A binding site built largely from a helix face poses a problem of mixed chemistry: its nonpolar patches must be covered closely, while the charged side chains around them need either partners or access to water. The site considered here, on a bacterial NADPH azoreductase, combines such a face with a short strand and neighboring loops. The binder is a 123-residue nanobody, numbered sequentially along its chain rather than by an antibody convention. All structures and changes in binding described here come from computational prediction, and none has been measured experimentally.

Target sequence: MLKIGILEGSLRSASLSRAAARATASLLPDGAQAVALPNPGTLPLFNQDVLDAGMPDTVASLMSQVEGIDALLIVTPEYNWSIPGGLKNAIDWLSRKNPSPLAHKPVSIWSVSPGLLGGARVHESLRQTLLSQDMIVMAKPEVQIAGAIGKLDVDAGATTNPETEAFLRGHLSAFTAFCNTWTAT

Starting nanobody sequence: QVQLQESGGGLVQAGGSLRLTCALSERIRNAQLVGWFRQPPGKEREFVASLFGPGRSRHYTDSVKGRFTISRDNAENTLYLQMNSLKTEDTAVYYCAADELSYTASFDTLFYWGQGTQVTVSS

Folding the sequences together gives this model.
Amino acid sequence: MLKIGILEGSLRSASLSRAAARATASLLPDGAQAVALPNPGTLPLFNQDVLDAGMPDTVASLMSQVEGIDALLIVTPEYNWSIPGGLKNAIDWLSRKNPSPLAHKPVSIWSVSPGLLGGARVHESLRQTLLSQDMIVMAKPEVQIAGAIGKLDVDAGATTNPETEAFLRGHLSAFTAFCNTWTAT
Amino acid sequence: QVQLQESGGGLVQAGGSLRLTCALSERIRNAQLVGWFRQPPGKEREFVASLFGPGRSRHYTDSVKGRFTISRDNAENTLYLQMNSLKTEDTAVYYCAADELSYTASFDTLFYWGQGTQVTVSS
């Protein structure tokens, strides 16, 4: 059973990206399961002084959960053409363990936006950041869920648009196959 | 330029079978997704089955798994939906659809639809 950790980029409760993240549970193919990771909003801002005084419990919990997954799916909005601050902060904390719990794990990205571009700009900066963590980033297909208000049910955590459902099912199957190629025996 | 034509719909008794056919234009031969959707009477259009990516992985909505089979003839550029053990709740207009030549899963890319074919399953 392939464990795919789901890491959210948005901190707000009524988030379109959270709805997309929750939808993964019903869209994953057989042989893969979604593991919801702690939301980045539970973490303090990274500060070396804080780490030197002892790793915060919320950070240690995140690291332990990331160690227990086989692959990562990041589901995120785009803030200011880039990675939301909370998500970047989570990655910064995860980078502080050696070896990083992210290292050598497959990863893919879903961007989500009510706008026309679906958060497309977040992919470039996030891919660069994930590569710096020695992750195996799936190049294609990319997922941008544009016009997301009409495609996601925030309360149910589900898709309401059948072509979006079809594409996300296909992407999750492709990502699962990608993960199976890279997971060590 | 992009054309999808469905055929094979009709009236069938519960437990029966139908095979739907969709002729795909050459422009969408390498589409990232080709698939079947349906609109039951008085309901919104819903996903039924798809072929996805270069590996042509097959995907089905839960209510049709084990009964419906999606397939494609690459030489004829034709998409099929074999529907077995039909139930009255399978009554719908069935649509063939494709995502044109997109390597990026932008849901604002051109998604092309056929005109639909009626399937009616009587009890």

In the starting model, the binder's Gln32 and Leu33 in CDR1 and Phe52 in CDR2 gather around the target's Phe167. Framework residues Phe37, Phe47 and Trp113 cover the helix between Pro162 and Arg169, while CDR3 makes backbone hydrogen bonds with the target's Gln144. Each step mutates the baseline, the best design so far, and is compared with it.

The first step, p.Phe107Tyr in CDR3, is predicted to impair binding. The binder's Phe107 rests against the target's Thr164 and Phe167 and shares a backbone hydrogen bond with Gln144, whereas the tyrosine variant has no reliable modelled pose. The added hydroxyl may be hard to accommodate where the ring lies. The starting design remains the baseline.

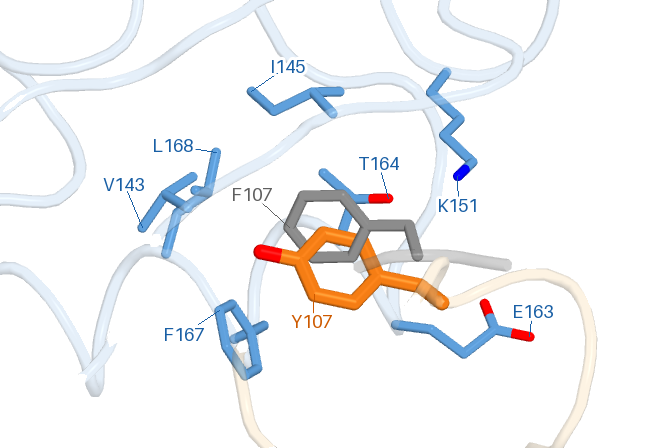
The site of p.Phe107Tyr, with the old side chain in gray, the new one in orange and target residues, including Thr164 and Phe167, in blue. Only one of the repeated predictions is pictured each time, with dashes for its possible hydrogen bonds; some don't hold up in repeat predictions, and the text doesn't count them.

The second step combines p.Gln32Phe, p.Ser57Tyr, p.Thr104Leu and p.Phe111Trp, and comes out ahead in the prediction. In CDR2, Ser57 only grazes the target's Ser173, but Tyr57 lies across Ser173, Ala174 and Ala177, whose small side chains leave room for a ring. Nearby, the binder's His59 trades its contact with Gly170 for packing on Arg169 and hydrogen bonds to Ser173 and the Arg169 backbone. Trp111 keeps its predecessor's contact with Glu163, Phe32 and Leu104 have no consistent partners, and the binder's residues 32 and 105 leave Phe167. The CDR2 contacts offer a plausible explanation, although this step isolates no single mutation. All four are carried forward.

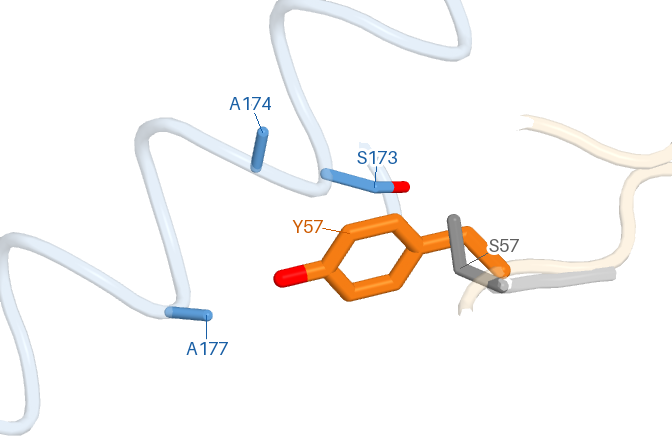
The mutation p.Ser57Tyr beside the target's Ser173, Ala174 and Ala177.

With p.Leu33His in CDR1, the third step is predicted to destabilize the complex severely. Leu33 covers the target's Ala166 and Phe167, and with histidine no dependable pose emerges. A polar imidazole probably suits this nonpolar patch poorly, since burying it leaves its nitrogens in need of hydrogen-bond partners. Leucine stays.

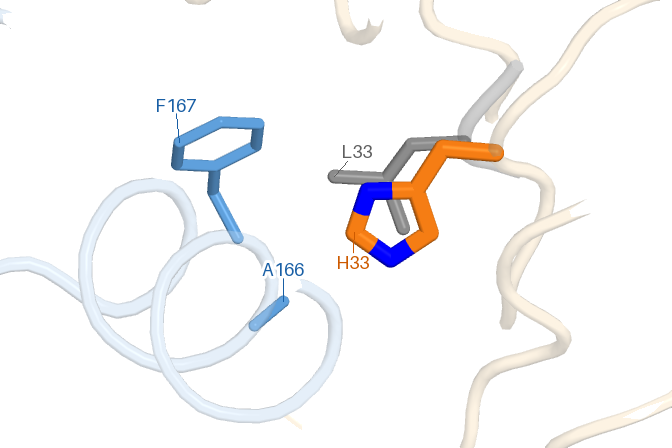
The mutation p.Leu33His next to the target's Ala166 and Phe167.

The fourth step, p.Phe107Leu, leaves predicted binding essentially unchanged. In the current baseline the binder's Phe107 sits against the target's Leu117, and leucine merely brushes Leu116, Leu117 and Gln144. An aromatic ring thus seems dispensable here when the replacement is also nonpolar. The baseline keeps phenylalanine.

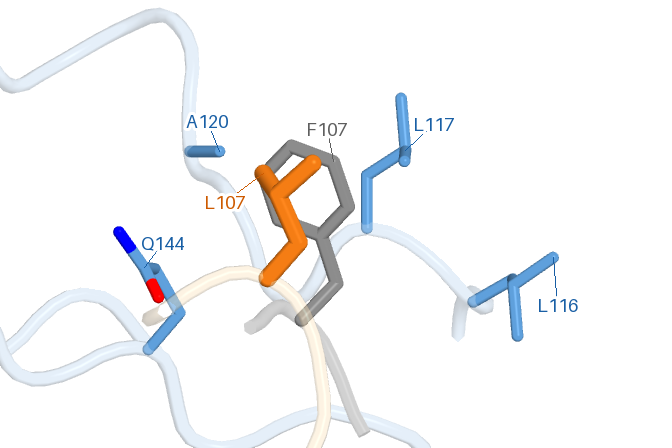
The mutation p.Phe107Leu among the target's Leu116, Leu117, Ala120 and Gln144.

In the fifth step, p.Tyr57Met and p.Ser106Asp together fall far behind in the prediction. The first removes the ring that covers the target's Ser173, Ala174 and Ala177, and the second puts a charge on a CDR3 residue in slight contact with Gln144. The variant cannot be placed with confidence, and either mutation could be responsible. Neither is retained.

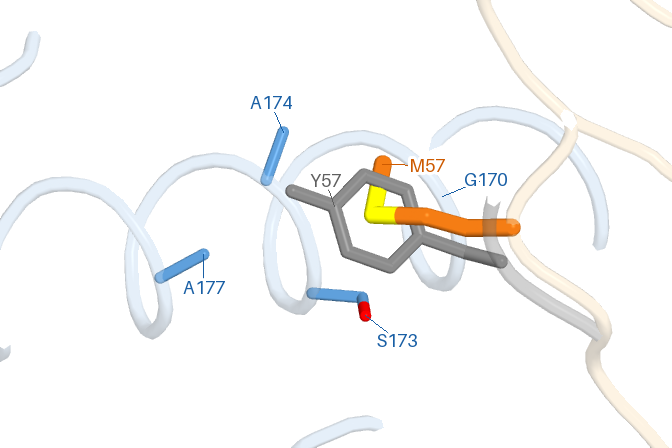
The mutation p.Tyr57Met near the target's Gly170, Ser173, Ala174 and Ala177.

The sixth step makes p.Tyr57Leu alone, and the variant is predicted to bind much worse. Tyrosine's packing on the target's Ser173, Ala174 and Ala177 gives way to an uncertain pose. In this background hydrophobicity appears insufficient, perhaps because a short, branched chain cannot span the patch as a flat ring does. The mutation is discarded.

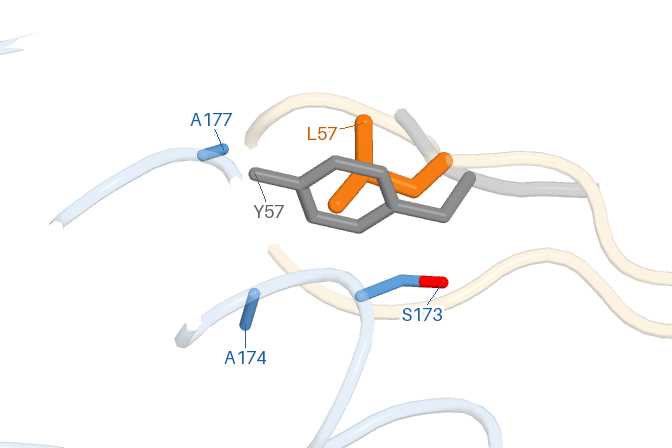
The mutation p.Tyr57Leu, shown with the target's Ser173, Ala174 and Ala177.

The seventh step, p.Tyr57Ala, is predicted to impair binding greatly. Alanine makes no lasting contact with the helix that tyrosine covers, and the binder's His59 loses its hydrogen bond to the backbone of the target's Arg169. Tyr57, which remains in the baseline, may therefore help position its neighbor as well as supplying contacts of its own.

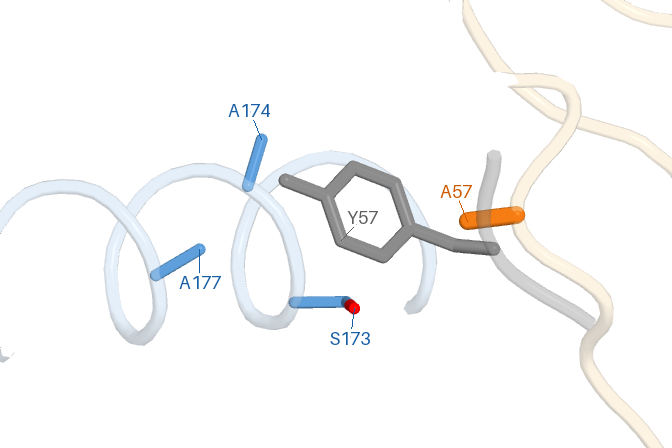
The mutation p.Tyr57Ala opposite the target's Ser173, Ala174 and Ala177.

The eighth step brings together p.Leu33Ile, p.Tyr57Leu, p.Ser106Ala and p.Asp108Ser, and finishes about level with the baseline in the prediction. Ile33 preserves the packing on the target's Ala166 and Phe167, but Leu57 only skims Ser173 and Ala174. Ala106 meets Glu142, and Ser108 gives up the aspartate's salt bridge with Lys151. Elsewhere in the binder, Phe32 reaches Pro141, His59 exchanges its Arg169 contacts for packing on Ser173, and Ser102 leaves Phe167. Because p.Tyr57Leu alone is so costly, the other mutations presumably compensate, though their shares cannot be separated. The baseline is unchanged.

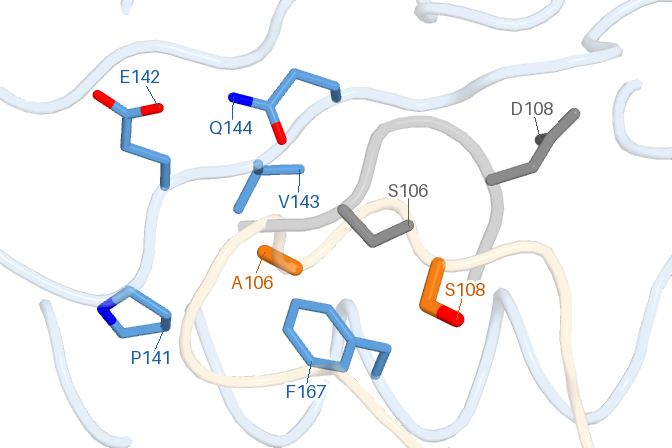
The mutations p.Ser106Ala and p.Asp108Ser near the target's Pro141 to Gln144 and Phe167, with the old binder laid onto the new pose.

A charge reversal in CDR3, p.Asp108Lys, forms the ninth step and is predicted to improve binding. The salt bridge to the target's Lys151 disappears and Lys108 finds no regular partner, while the binder's Phe107 gains packing on Gln144. A small adjustment of the loop may contribute, but the contacts do not fully explain the gain. The salt bridge seems expendable, and Lys108 joins the baseline.

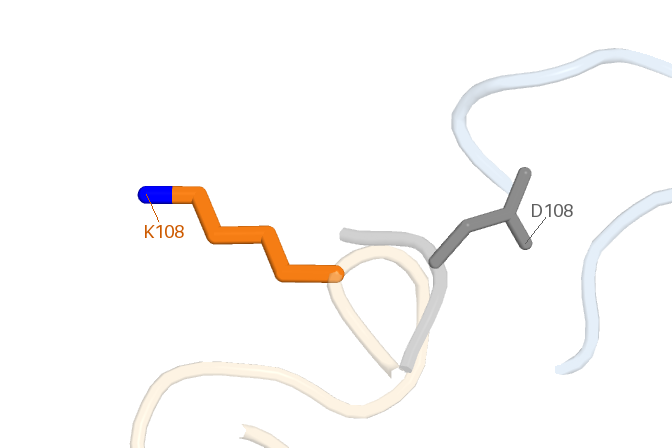
The mutation p.Asp108Lys, with the old binder laid onto the new pose and no target residue close enough to be drawn.

For the tenth step, p.Leu33Phe, p.Tyr57Ala, p.Leu104Ser and p.Phe107Leu yield a variant predicted to bind worse. Phe33 still covers the target's Ala166 and Phe167, but Ala57 abandons the helix, Ser104 loses a marginal contact with Lys140, and Leu107 lacks the ring's packing on Leu117, Ala120 and Gln144. The pose shifts, bringing the binder's Phe32 onto Lys140, Phe52 onto Ala174 and Asp99 onto Phe167. In exchange, Phe47 leaves Glu165 and Arg169, and His59 loses its bond to the Arg169 backbone. The decline fits the earlier cost of Ala57 without being attributable to it alone, and the set is dropped.

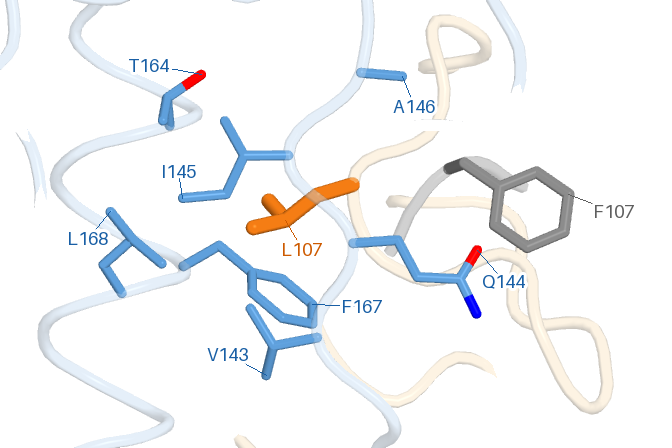
The mutation p.Phe107Leu, shown with the target's Val143 to Ala146, Thr164, Phe167 and Leu168.

The eleventh step pairs p.Phe52Asn with p.Phe107Tyr and is predicted to destabilize the complex markedly. In the baseline, the binder's Phe52 lies against the target's Pro141, Phe167, Gly170 and His171, and Phe107 against Leu117, Ala120 and Gln144. The variant has no trustworthy pose. A small polar amide probably covers the Phe52 patch poorly, but Tyr107 is also unfavorable by itself in the starting design, so the cause is ambiguous. Both phenylalanines stay.

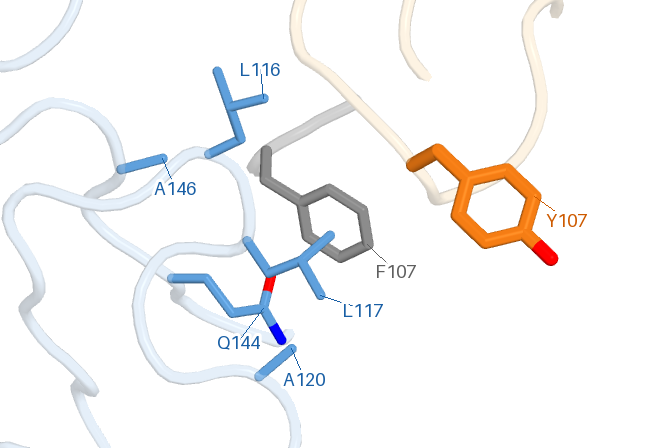
The mutation p.Phe107Tyr near the target's Leu116, Leu117, Ala120, Gln144 and Ala146, with the variant laid onto the earlier design's pose.

In the twelfth step, p.Tyr57His comes out far behind in the prediction. Histidine retains only a glancing contact with the target's Ser173, and the binder's His59 packs on that serine while losing its hydrogen bond to the Arg169 backbone. The smaller, more polar ring apparently fails to cover Ala174 and Ala177, so aromaticity alone seems insufficient. Tyrosine is kept.

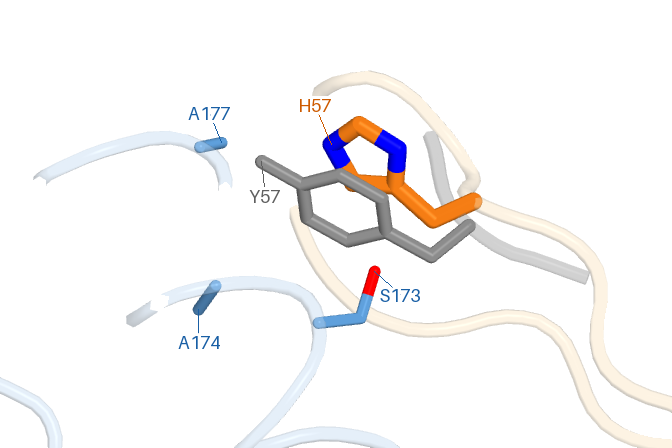
The mutation p.Tyr57His alongside the target's Ser173, Ala174 and Ala177.

Two CDR3 mutations, p.Leu104Ile and p.Thr109Ser, make up the thirteenth step and are predicted to stabilize the complex. Residue 104 just reaches the target's Lys140 both before and after, and residue 109 has no persistent target contact in either form. The contacts leave the gain unexplained, although moving a branch and removing a methyl group could alter the loop's preferred shape. Both mutations enter the baseline.

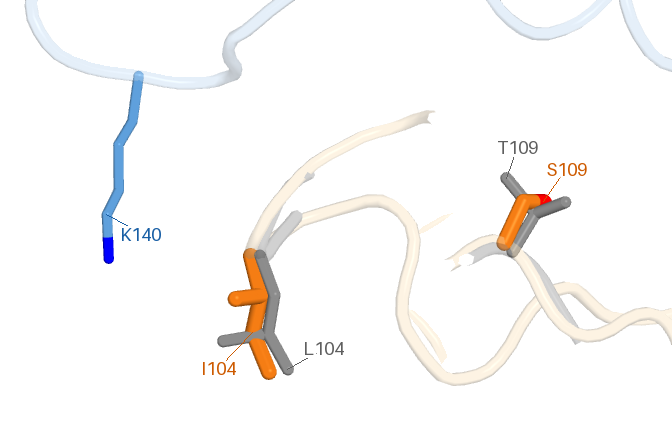
The mutations p.Leu104Ile and p.Thr109Ser, with the target's Lys140.

The fourteenth step introduces p.Ser50Ala and p.Phe52Leu in CDR2, a pair predicted to impair binding heavily. Ser50 lies at the edge of the target's Ala166, while Phe52 spans Pro141, Phe167, Gly170 and His171. No convincing pose survives the change. Loss of the broad ring is the likelier cause, since glycine exposes a flat stretch of helix for it to lie on, but a role for the serine cannot be excluded. The pair is set aside.

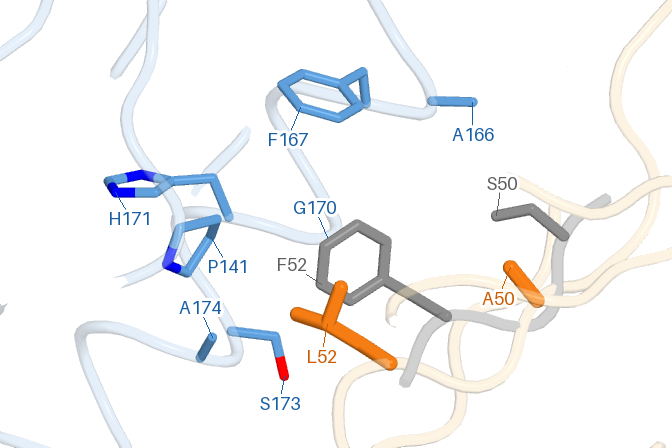
The mutations p.Phe52Leu and p.Ser50Ala near the target's Pro141, Ala166, Phe167, Gly170 and His171.

With p.Ser50Gly and p.Ser106Asp, the fifteenth step gives a variant predicted to bind far worse. In this baseline the binder's Ser106 hydrogen-bonds to both the backbone and side chain of the target's Gln144 and packs on Phe167, while Ser50 has only its slight contact with Ala166. The variant's pose is unresolved. Aspartate could disturb those bonds and be repelled by the nearby Glu142, and glycine could loosen CDR2, but neither is tested alone. Neither is carried forward.

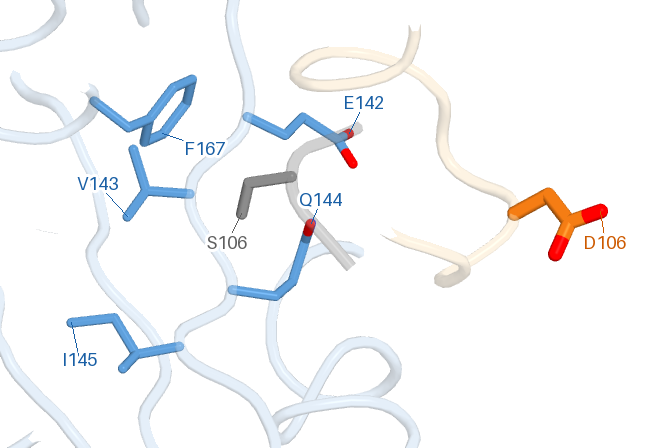
The mutation p.Ser106Asp beside the target's Glu142 to Ile145 and Phe167, with the variant laid onto the earlier design's pose.

The best design overall is that of the thirteenth step, which differs from the start by p.Gln32Phe, p.Ser57Tyr, p.Thr104Ile, p.Asp108Lys, p.Thr109Ser and p.Phe111Trp. It is predicted to bind far better than the starting nanobody, although its modelled interface carries only moderate confidence.

Final nanobody sequence: QVQLQESGGGLVQAGGSLRLTCALSERIRNAFLVGWFRQPPGKEREFVASLFGPGRYRHYTDSVKGRFTISRDNAENTLYLQMNSLKTEDTAVYYCAADELSYIASFKSLWYWGQGTQVTVSS

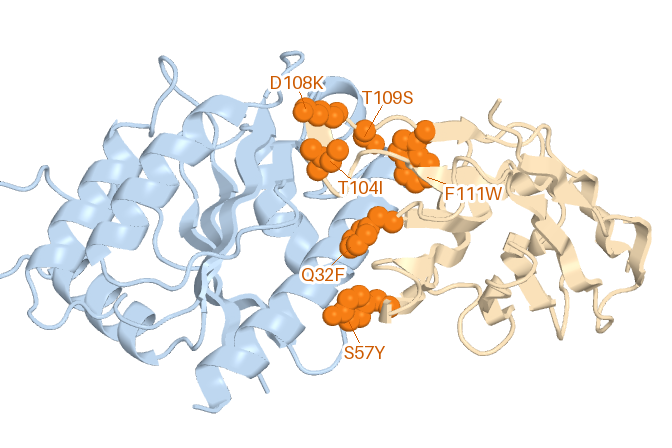
The whole final complex, with the target in pale blue, the binder in pale orange and the side chains that differ from the start as orange spheres.

For this target, the predictions favor nonpolar coverage of the helix, with hydrogen bonds at its margins. The binder should offer a hydrophobic residue such as Leu33 to Ala166 and Phe167, a broad ring such as Phe52 to the patch around Gly170, and Tyr57 to Ser173 and Ala174, with His59 bonding to Ser173 and the Arg169 backbone. Phe37, Phe47, Trp111 and Trp113 supply aromatic packing from Pro162 to Arg169, though their individual importance is untested. At the target's Gln144, the models favor a small, uncharged residue at binder position 106 and a nonpolar one at 107, with their backbones available for hydrogen bonding. Lysine is preferred to aspartate at 108 despite the lost salt bridge, and Ile104 and Ser109 help as a pair for reasons that remain unclear. The predictions argue against histidine at 33, tyrosine at 107 and uncompensated replacement of Tyr57. They also discourage aspartate at 106 and smaller residues at 52, with the caveat that these appear only alongside other mutations.